# Fitting a minibinder to a CPL1-like domain

How can a small helical protein hold on to a surface where acidic side chains lie among polar groups and scattered hydrophobic patches? Charged groups give up water reluctantly, so a binder must offer them partners while also covering the nonpolar surface nearby. That is the problem posed by this site on a CPL1-like domain-containing protein from Russulales.

Target sequence: MVSSQLCPATLSACPISSDAISRDVNMLITHGFECVDFRTDLESCGGCAVVDASHDCTSIDGVKSVSCVSGRCQVNACQRGFIPSADGELCLPVL

Starting minibinder, 72 residues: MMERIMREAERIWREVERLAGGKPEQIDIYLALRDRYRELQRIYRGGRSAEALRLLEHTMRRFEKLYRLFLQ

The predicted pose of the binder on its target:
């Protein structure tokens, strides 16, 4: 597993650019990587945001405050004009 | 180059510290900002290289994004 060569036991390696998505150790070292905890990192929640932007909880439309809990985004507060969805995963416009 | 990034990061972090008492609902964003600032410091202390600069710039972009959210 490529992550275990680059990161401590509970962390996963994420490329910092799309050029290194292949997970080859040499590509990650050459293009850069970071070690993240997919369970709690609110910018790489459940996976690398460079691979799939939905893993970045801060990109939720209308969000003010957010957490990553067990690899899933949890909305703590929404901006004015938005209200949290019933499942706590989105901010919905209030009209 | 790296010094300029760190000087701006320090300016942002001081502002975050000043504002944090008035933003209790932003505690998770505050903690993420603190973690990113510590990461910026760690990268900077690790020395000069093309690899360090790329990681510093990447981490700074994430830090600035969190800061913009914190200000909302």
């Amino acid at each position: 597993m490529v992550s275990s060569q680059l990161c401590p036991a509970t962390l996963s390696a994420c490329p910092i650019s799309s050029d290194a998505i292949s997970r080859d150790v040499n590509m990650l070292i050459t293009h850069g990587f970071e070690c993240v905890d997919f369970r709690t990192d609110l910018e790489s929640c459940g996976g690398c945001a460079v691979v799939d932007a939905s893993h970045d909880c801060t990109s939720i439309d209308g969000v003010k405050s957010v957490s990553c809990v067990s690899g899933r985004c949890q909305v703590n507060a929404c901006q004015r004009g938005f209200i949290p969805s019933a499942d706590g995963e989105l901010c919905l416009p209030v009209l | 180059m790296m010094e300029r990034i760190m000087r701006e990061a320090e300016r942002i972090w001081r502002e975050v510290e000043r504002l944090a008492g008035g933003k209790p609902e932003q505690i998770d964003i505050y903690l993420a900002l603190r973690d990113r600032y510590r990461e910026l410091q760690r990268i900077y202390r690790g020395g000069r290289s093309a690899e360090a600069l790329r990681l510093l710039e990447h981490t700074m972009r994430r830090f600035e994004k969190l800061y913009r959210l914190f200000l909302q």

All structures and binding effects here are a prediction model's estimates, presumably sensible but never measured.

At the start, the binder's third helix runs past target Ile16, the acidic group of Glu34, Asp41, Glu43 and Asp56, and a patch formed by Thr58, Val63 and Lys64. Its second helix and the preceding loop add further contacts. Each candidate carries mutations in the parent sequence, the best binder so far, and replaces it only by scoring above it.

## 1. K65N

What happens when K65N puts a short, neutral amide in the third helix? Predicted affinity stays about the same. Binder Lys65 forms a salt bridge with target Asp56 and hydrogen bonds with Thr58 and Ser59, whereas asparagine keeps only the bond to Thr58. The bridge seems to add little here, perhaps because water competes for both charges.

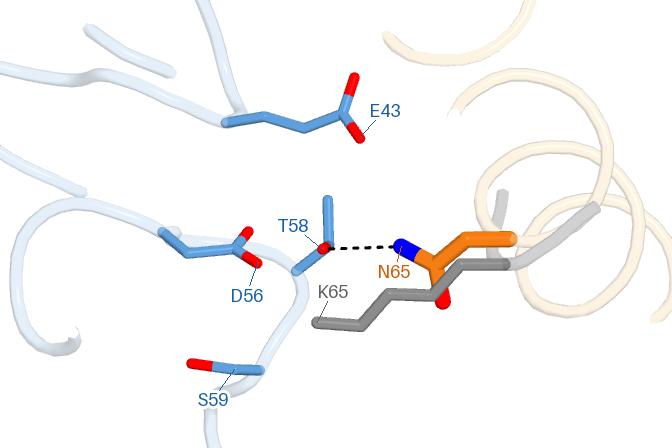
K65N, with the old side chain in gray, the new one in orange, and target Glu43, Asp56, Thr58 and Ser59 in blue. Throughout, dashed lines are the polar contacts of just the one model drawn; some don't hold up in repeat predictions, and the text doesn't count them.

## 2. R62Y and L66N

How does the binder respond to R62Y with L66N? It scores far below the parent sequence. Binder Arg62 pairs with target Glu34, Asp41 and Glu43, and binder Leu66 rests against Glu43, but the mutant cannot be placed reliably. Removing charge and nonpolar cover together may be the cause, though neither mutation is tested alone.

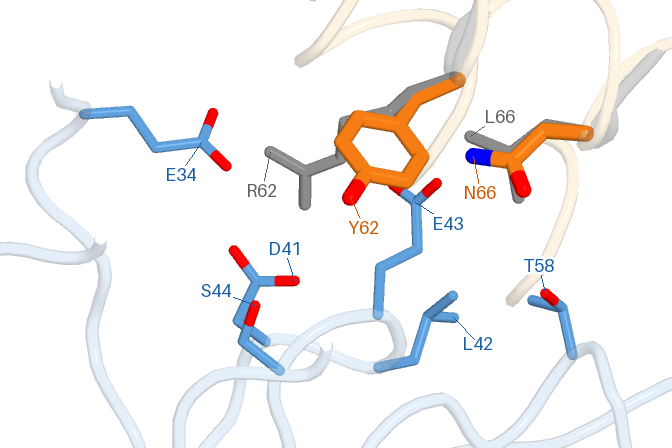
R62Y and L66N laid onto the parent's pose, near target Glu34, Asp41, Leu42 and Glu43.

## 3. E51L

Does E51L, which trades an acid for a hydrophobic side chain, make a difference? Yes, predicted affinity increases, and this becomes the parent sequence. Binder Glu51, early in the third helix, has no lasting partner, while leucine grazes the target from Ile29 to Gly32. A nonpolar group may suit that edge better, although such light contact is a thin explanation. Elsewhere, binder Gln72 settles against target Gln79, and binder Glu25 loses its salt bridge to target Lys64.

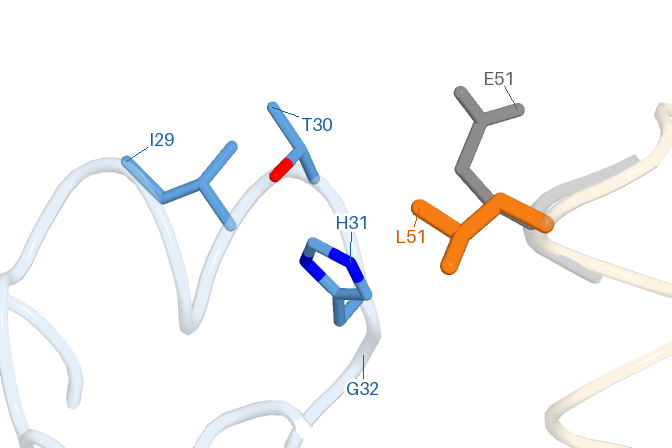
E51L beside target Ile29, Thr30, His31 and Gly32.

## 4. L56M

What does the more flexible side chain of L56M do? The candidate scores about level with the parent sequence. Although position 56 is on the third helix, neither leucine nor methionine keeps contact with the target.

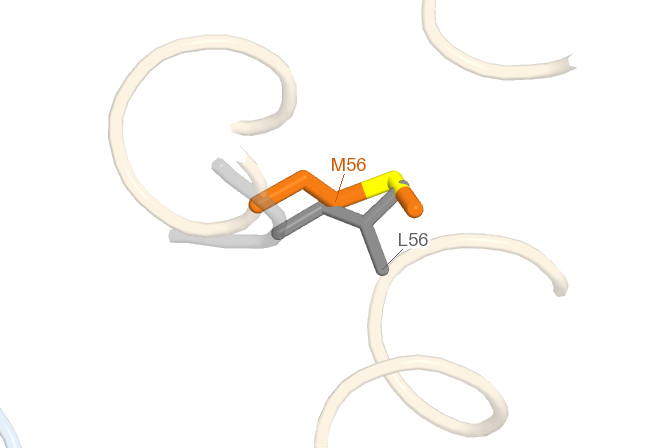
L56M, with no target residue near enough to draw.

## 5. D28W, E39A and R62E

What follows from combining D28W, E39A and R62E? The result is a large predicted loss. In the parent, binder Asp28 hydrogen-bonds to target Ser67, and binder Glu39 lies near the like-charged target Glu34. The mutant has no dependable bound arrangement. Replacing binder Arg62 with an acid probably repels its former acidic partners, but the bulky tryptophan could also contribute.

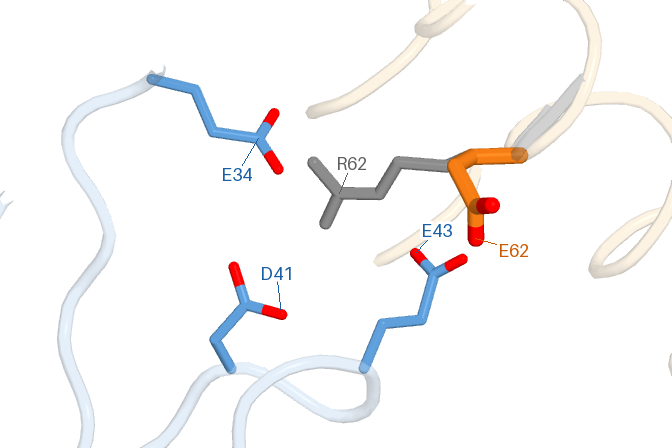
R62E laid onto the parent's pose, with target Glu34, Asp41 and Glu43.

## 6. L31Y and L51A

Where does L31Y with L51A leave the design? It scores below the parent sequence. Position 31, in the binder's second helix, has no persistent target contact as leucine or tyrosine. Alanine at 51 gives up the light touch on target Ile29 through Gly32, a plausible cause that this pair cannot establish.

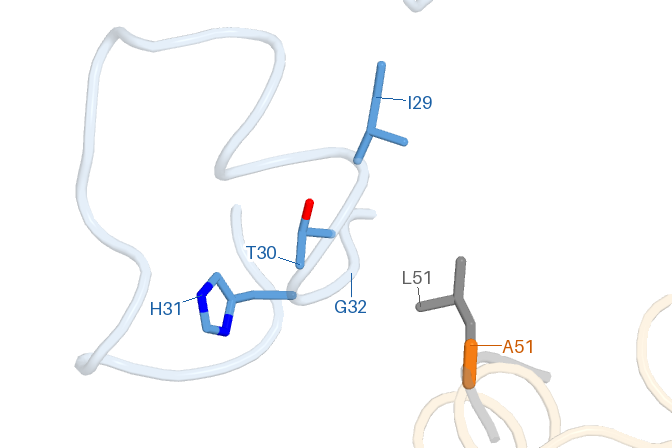
L51A next to target Ile29, Thr30, His31 and Gly32.

## 7. L31N and A50P

Do L31N and A50P shift the prediction? They leave it essentially unchanged. Neither binder position engages the target before or after. Proline often disrupts a helix, but position 50 lies near the start of the third, where it is generally easier to accommodate.

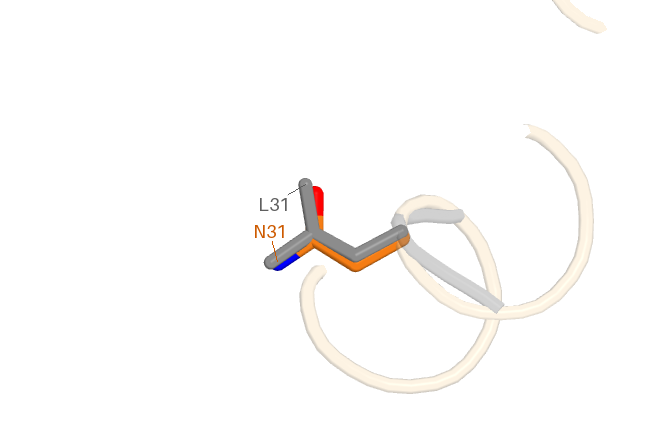
L31N, with no target residue within drawing distance.

## 8. R54H and L66P

What comes of R54H and L66P, both in the third helix? Predicted affinity decreases. Binder Arg54 lies against target His31 and bonds to its backbone, while histidine leans on target Ile16 instead. Binder Pro66 hardly reaches target Glu43, and binder Leu69 loses touch with target Lys64. A proline this far into the helix may distort it, though the lost backbone bond could matter too.

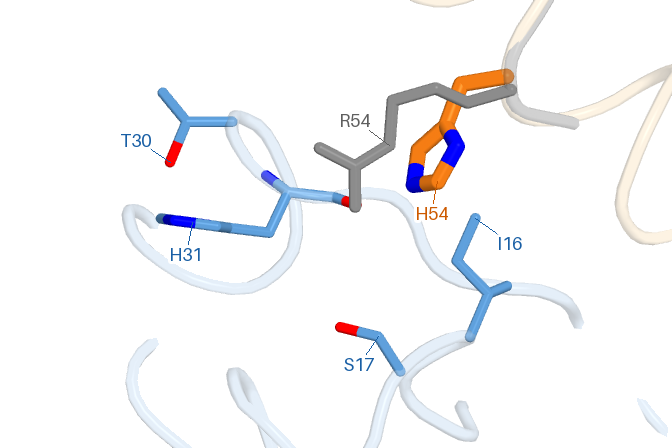
R54H among target Ile16, Ser17, Thr30 and His31.

## 9. Q26Y and K65H

How do the rings introduced by Q26Y and K65H fare? Together they bring a predicted loss. In the binder's loop, Tyr26 rests on target Lys64 without the backbone hydrogen bond that glutamine makes. Binder His65 bonds to target Thr58 but drops Asp56 and Ser59, and binder Leu69 slips off target Val63 and Lys64. Since K65N sheds the Asp56 bridge at no clear cost, the changes around binder positions 26 and 69 are likelier explanations.

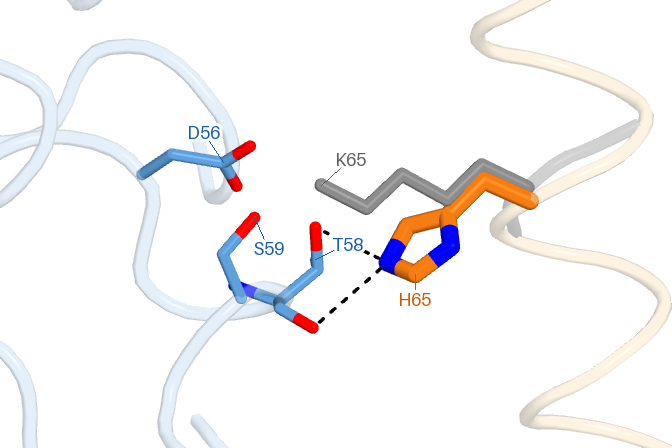
K65H with target Asp56, Thr58 and Ser59.

## 10. A20R, E39Q and R62S

What happens when A20R, E39Q and R62S redistribute charge? The candidate scores above the parent sequence, and all three mutations are carried forward. Binder Gln39 hydrogen-bonds to target Glu34, where two acids previously sat close together. Binder Ser62 exchanges arginine's salt bridges for a hydrogen bond to target Glu43, which now also pairs with binder Lys65. Arg20, in the binder's first helix, has no regular target partner.

Reduced repulsion and rearranged pairing may together explain the predicted gain. Whatever each mutation contributes, position 62 does not need arginine in this setting.

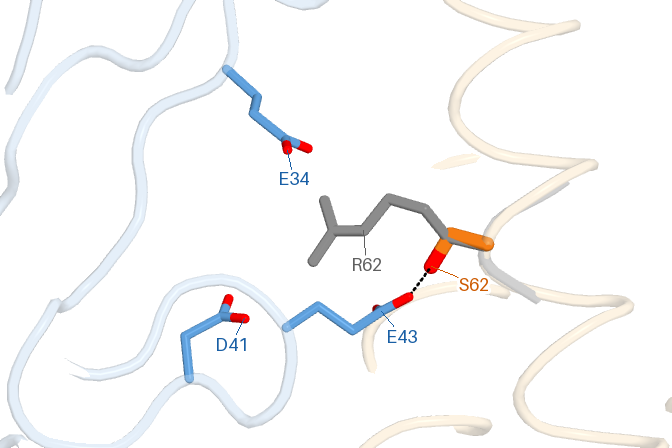
R62S facing target Glu34, Asp41 and Glu43.

## 11. L31Y and T59H

What does L31Y do in the company of T59H? The pair yields a predicted gain and enters the parent sequence. Binder Tyr31 again makes no sustained contact, and binder His59 just brushes target Glu34, where threonine had no partner. These contacts do not explain the result. Tyr31 has now appeared in both a loss and a gain, which shows how little a combined change reveals about one member.

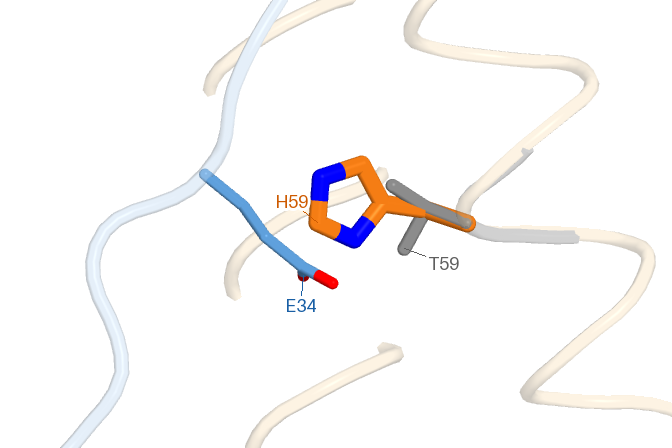
T59H near target Glu34.

## 12. R54Y and H59K

How does a candidate with R54Y and H59K compare? It scores below the parent sequence. Binder Tyr54 meets target Ile16 but loses arginine's hydrogen bond to the Thr30 backbone. Binder Lys59 gains a salt bridge with target Glu34, yet binder Arg36 switches from that acid to Asp41. Binder Leu55 and His58 also lose their close fit with target Ile16 and Glu34, respectively. The new contacts may simply displace more useful ones.

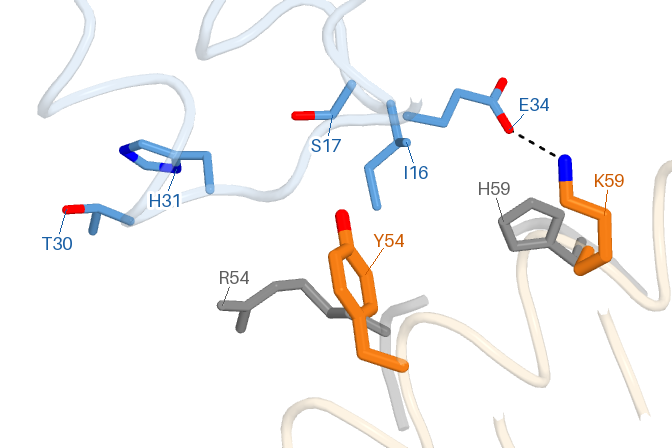
R54Y and H59K with target Ile16, Thr30, His31 and Glu34.

## 13. Q26Y, L69Y and Q72D

What is the effect of Q26Y, L69Y and Q72D? Predicted affinity decreases sharply. Binder Leu69 fits against target Thr58, Val63 and Lys64, whereas tyrosine engages only Thr58. Binder Tyr26 again forfeits the bond to the target's Lys64 backbone, and binder Asp72 leaves target Gln79 to skim Lys64. Contacts gained elsewhere do not compensate. Tyrosine may be too large for leucine's patch, although any of the three mutations could contribute.

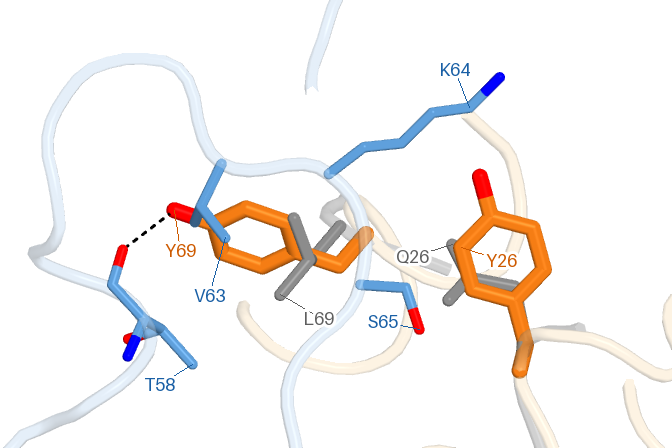
L69Y and Q26Y around target Thr58, Val63, Lys64 and Ser65.

## 14. R4E

Does reversing a charge with R4E matter? Predicted affinity holds roughly steady. Neither side chain at this first-helix position has a stable target contact, so the charge is probably too remote to count.

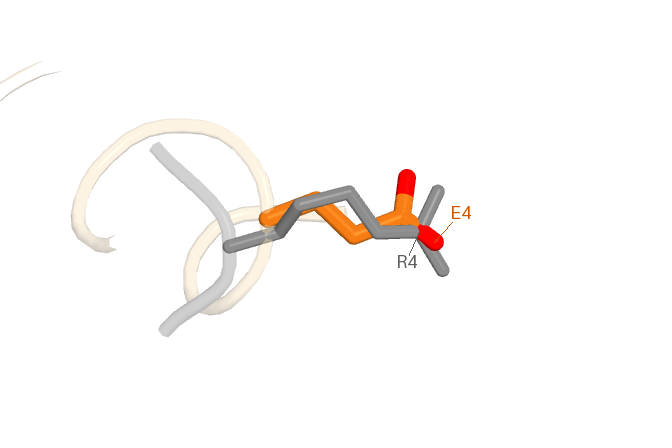
R4E, with no target residue close enough to show.

## 15. R54Q, H59K and Q72A

What do R54Q, H59K and Q72A produce together? They give a predicted loss. Binder Gln54 lacks the bond to the target's Thr30 backbone, and binder Ala72 scarcely reaches target Gln79. Binder Lys59 again pairs with target Glu34, while binder Arg36 loses its bridge to that acid and His58 its close fit. This repeated pattern suggests competition for Glu34, but both candidates with Lys59 also remove Arg54, so the causes remain entangled.

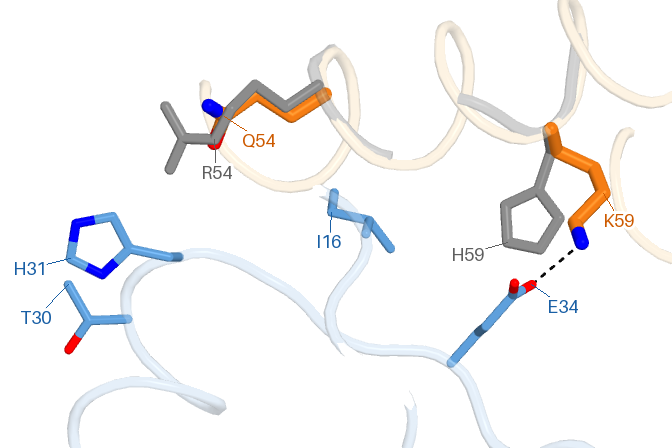
R54Q and H59K beside target Ile16, Thr30, His31 and Glu34.

## 16. R4E and E8A

Is R4E any different when E8A joins it? No, the candidate scores about even with the parent sequence. Both positions lie on the first helix and stay out of the interface. Because R4E alone is neutral, E8A appears to do little as well.

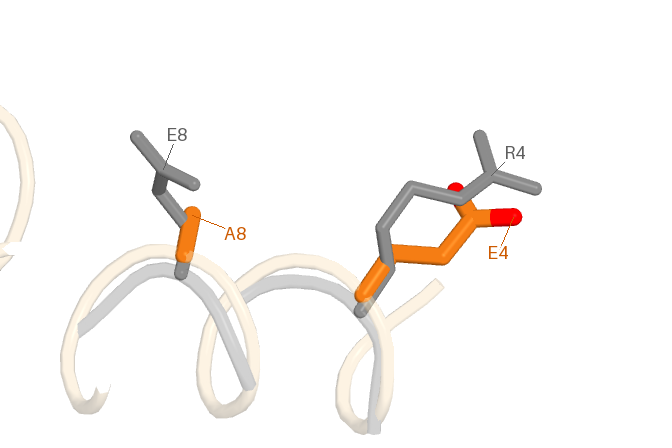
R4E and E8A, with no target residue in drawing range.

## 17. L55V and Q72D

How do the shorter side chains of L55V and Q72D perform? Predicted affinity decreases. Binder Leu55 nestles against target Ile16 and Gly32, which valine only grazes. At the binder's end, Asp72 hydrogen-bonds to target Gln79 instead of lying against it. Reduced nonpolar contact is a reasonable explanation, and valine is also less suited to helices, but the aspartate's share is unknown.

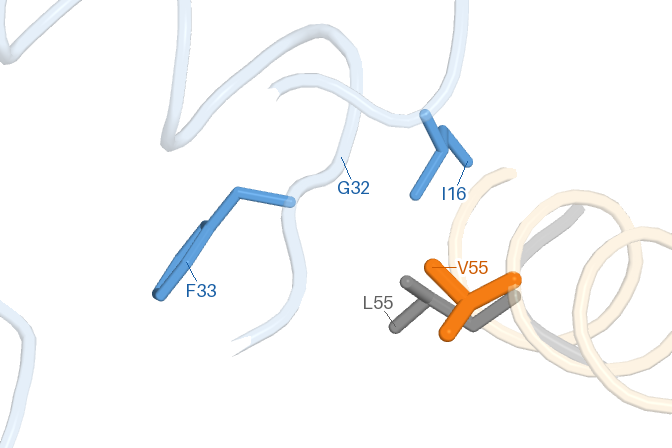
L55V near target Ile16, Gly32 and Phe33.

## 18. D28Y and S62R

What if D28Y accompanies S62R, which restores the original arginine? There is no clear predicted gain or loss, so the parent sequence stays. Binder Tyr28 lies against target Ser67 in place of a hydrogen bond. Binder Arg62 bridges to target Glu43 and Asp56, while binder Lys65 lets go of Glu43. One positive group seems to substitute for the other.

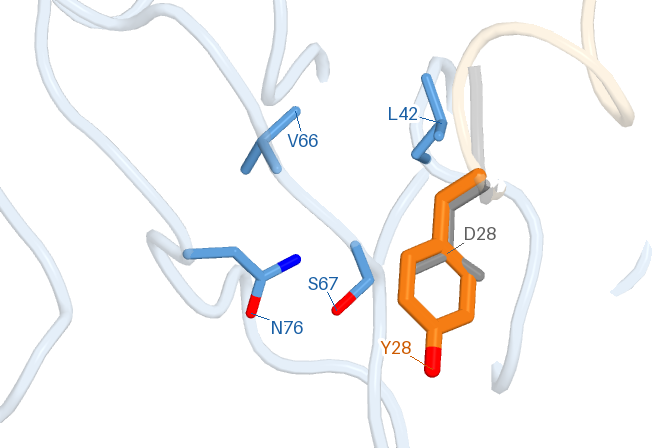
D28Y with target Leu42, Val66, Ser67 and Asn76.

## 19. L69D

What does L69D do near the end of the third helix? It causes a large predicted loss. Leucine covers target Thr58, Val63 and Lys64, and with aspartate the binder has no reliable placement. This single mutation isolates the importance of position 69. The patch probably needs nonpolar cover, which a short, charged side chain cannot supply even with a lysine nearby.

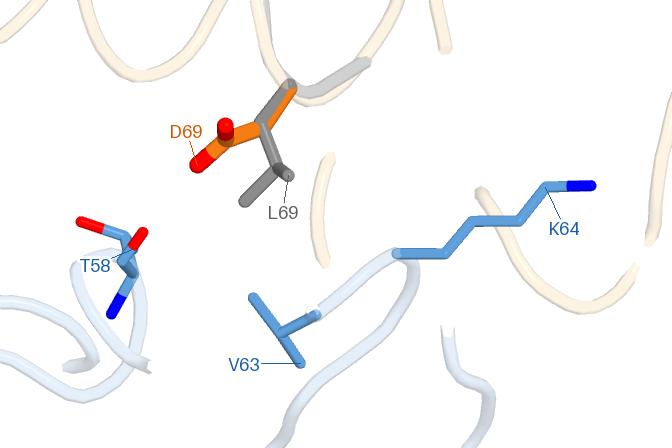
L69D laid onto the parent's pose, with target Thr58, Val63 and Lys64.

## What the target asks of a binder

The best design is candidate 11, which carries A20R, L31Y, E39Q, E51L, T59H and R62S. It scores far above the starting design, and its interface is predicted with confidence.

Final sequence: MMERIMREAERIWREVERLRGGKPEQIDIYYALRDRYRQLQRIYRGGRSALALRLLEHHMRSFEKLYRLFLQ

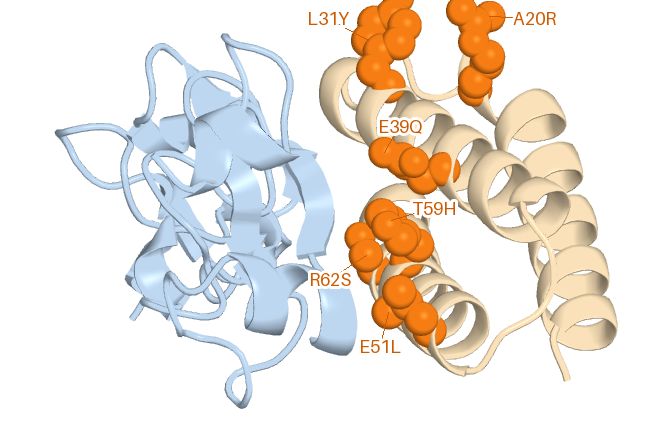
The final complex, with the target in pale blue, the binder in pale orange, and side chains that differ from the start as orange spheres.

The predictions favor a third helix with nonpolar contacts toward both ends. The clearest case is binder Leu69, against target Thr58, Val63 and Lys64. At the other end, leucine is preferred to glutamate at binder position 51, and Leu55 covers target Ile16 and Gly32.

Between these patches, the favored design meets the target's acids with a mix of positive and neutral polar side chains. Binder Arg36 and His58 engage target Glu34, with neutral Gln39 replacing a nearby binder acid. Binder Arg36, Ser62, Lys65 and Leu66 surround target Glu43. There is some latitude, since position 62 takes serine or arginine, and position 65 tolerates asparagine in the starting design.

The predictions also lean toward keeping binder Gln26 and Arg54, which hydrogen-bond to the target backbone, and Gln72 against target Gln79, although this evidence comes from combined mutations. They most clearly disfavor aspartate at binder position 69 and, less certainly, tyrosine there, an acid at 62, proline or asparagine at 66, and lysine at 59. An added salt bridge is no guarantee of a predicted gain when the target's acid already has a partner.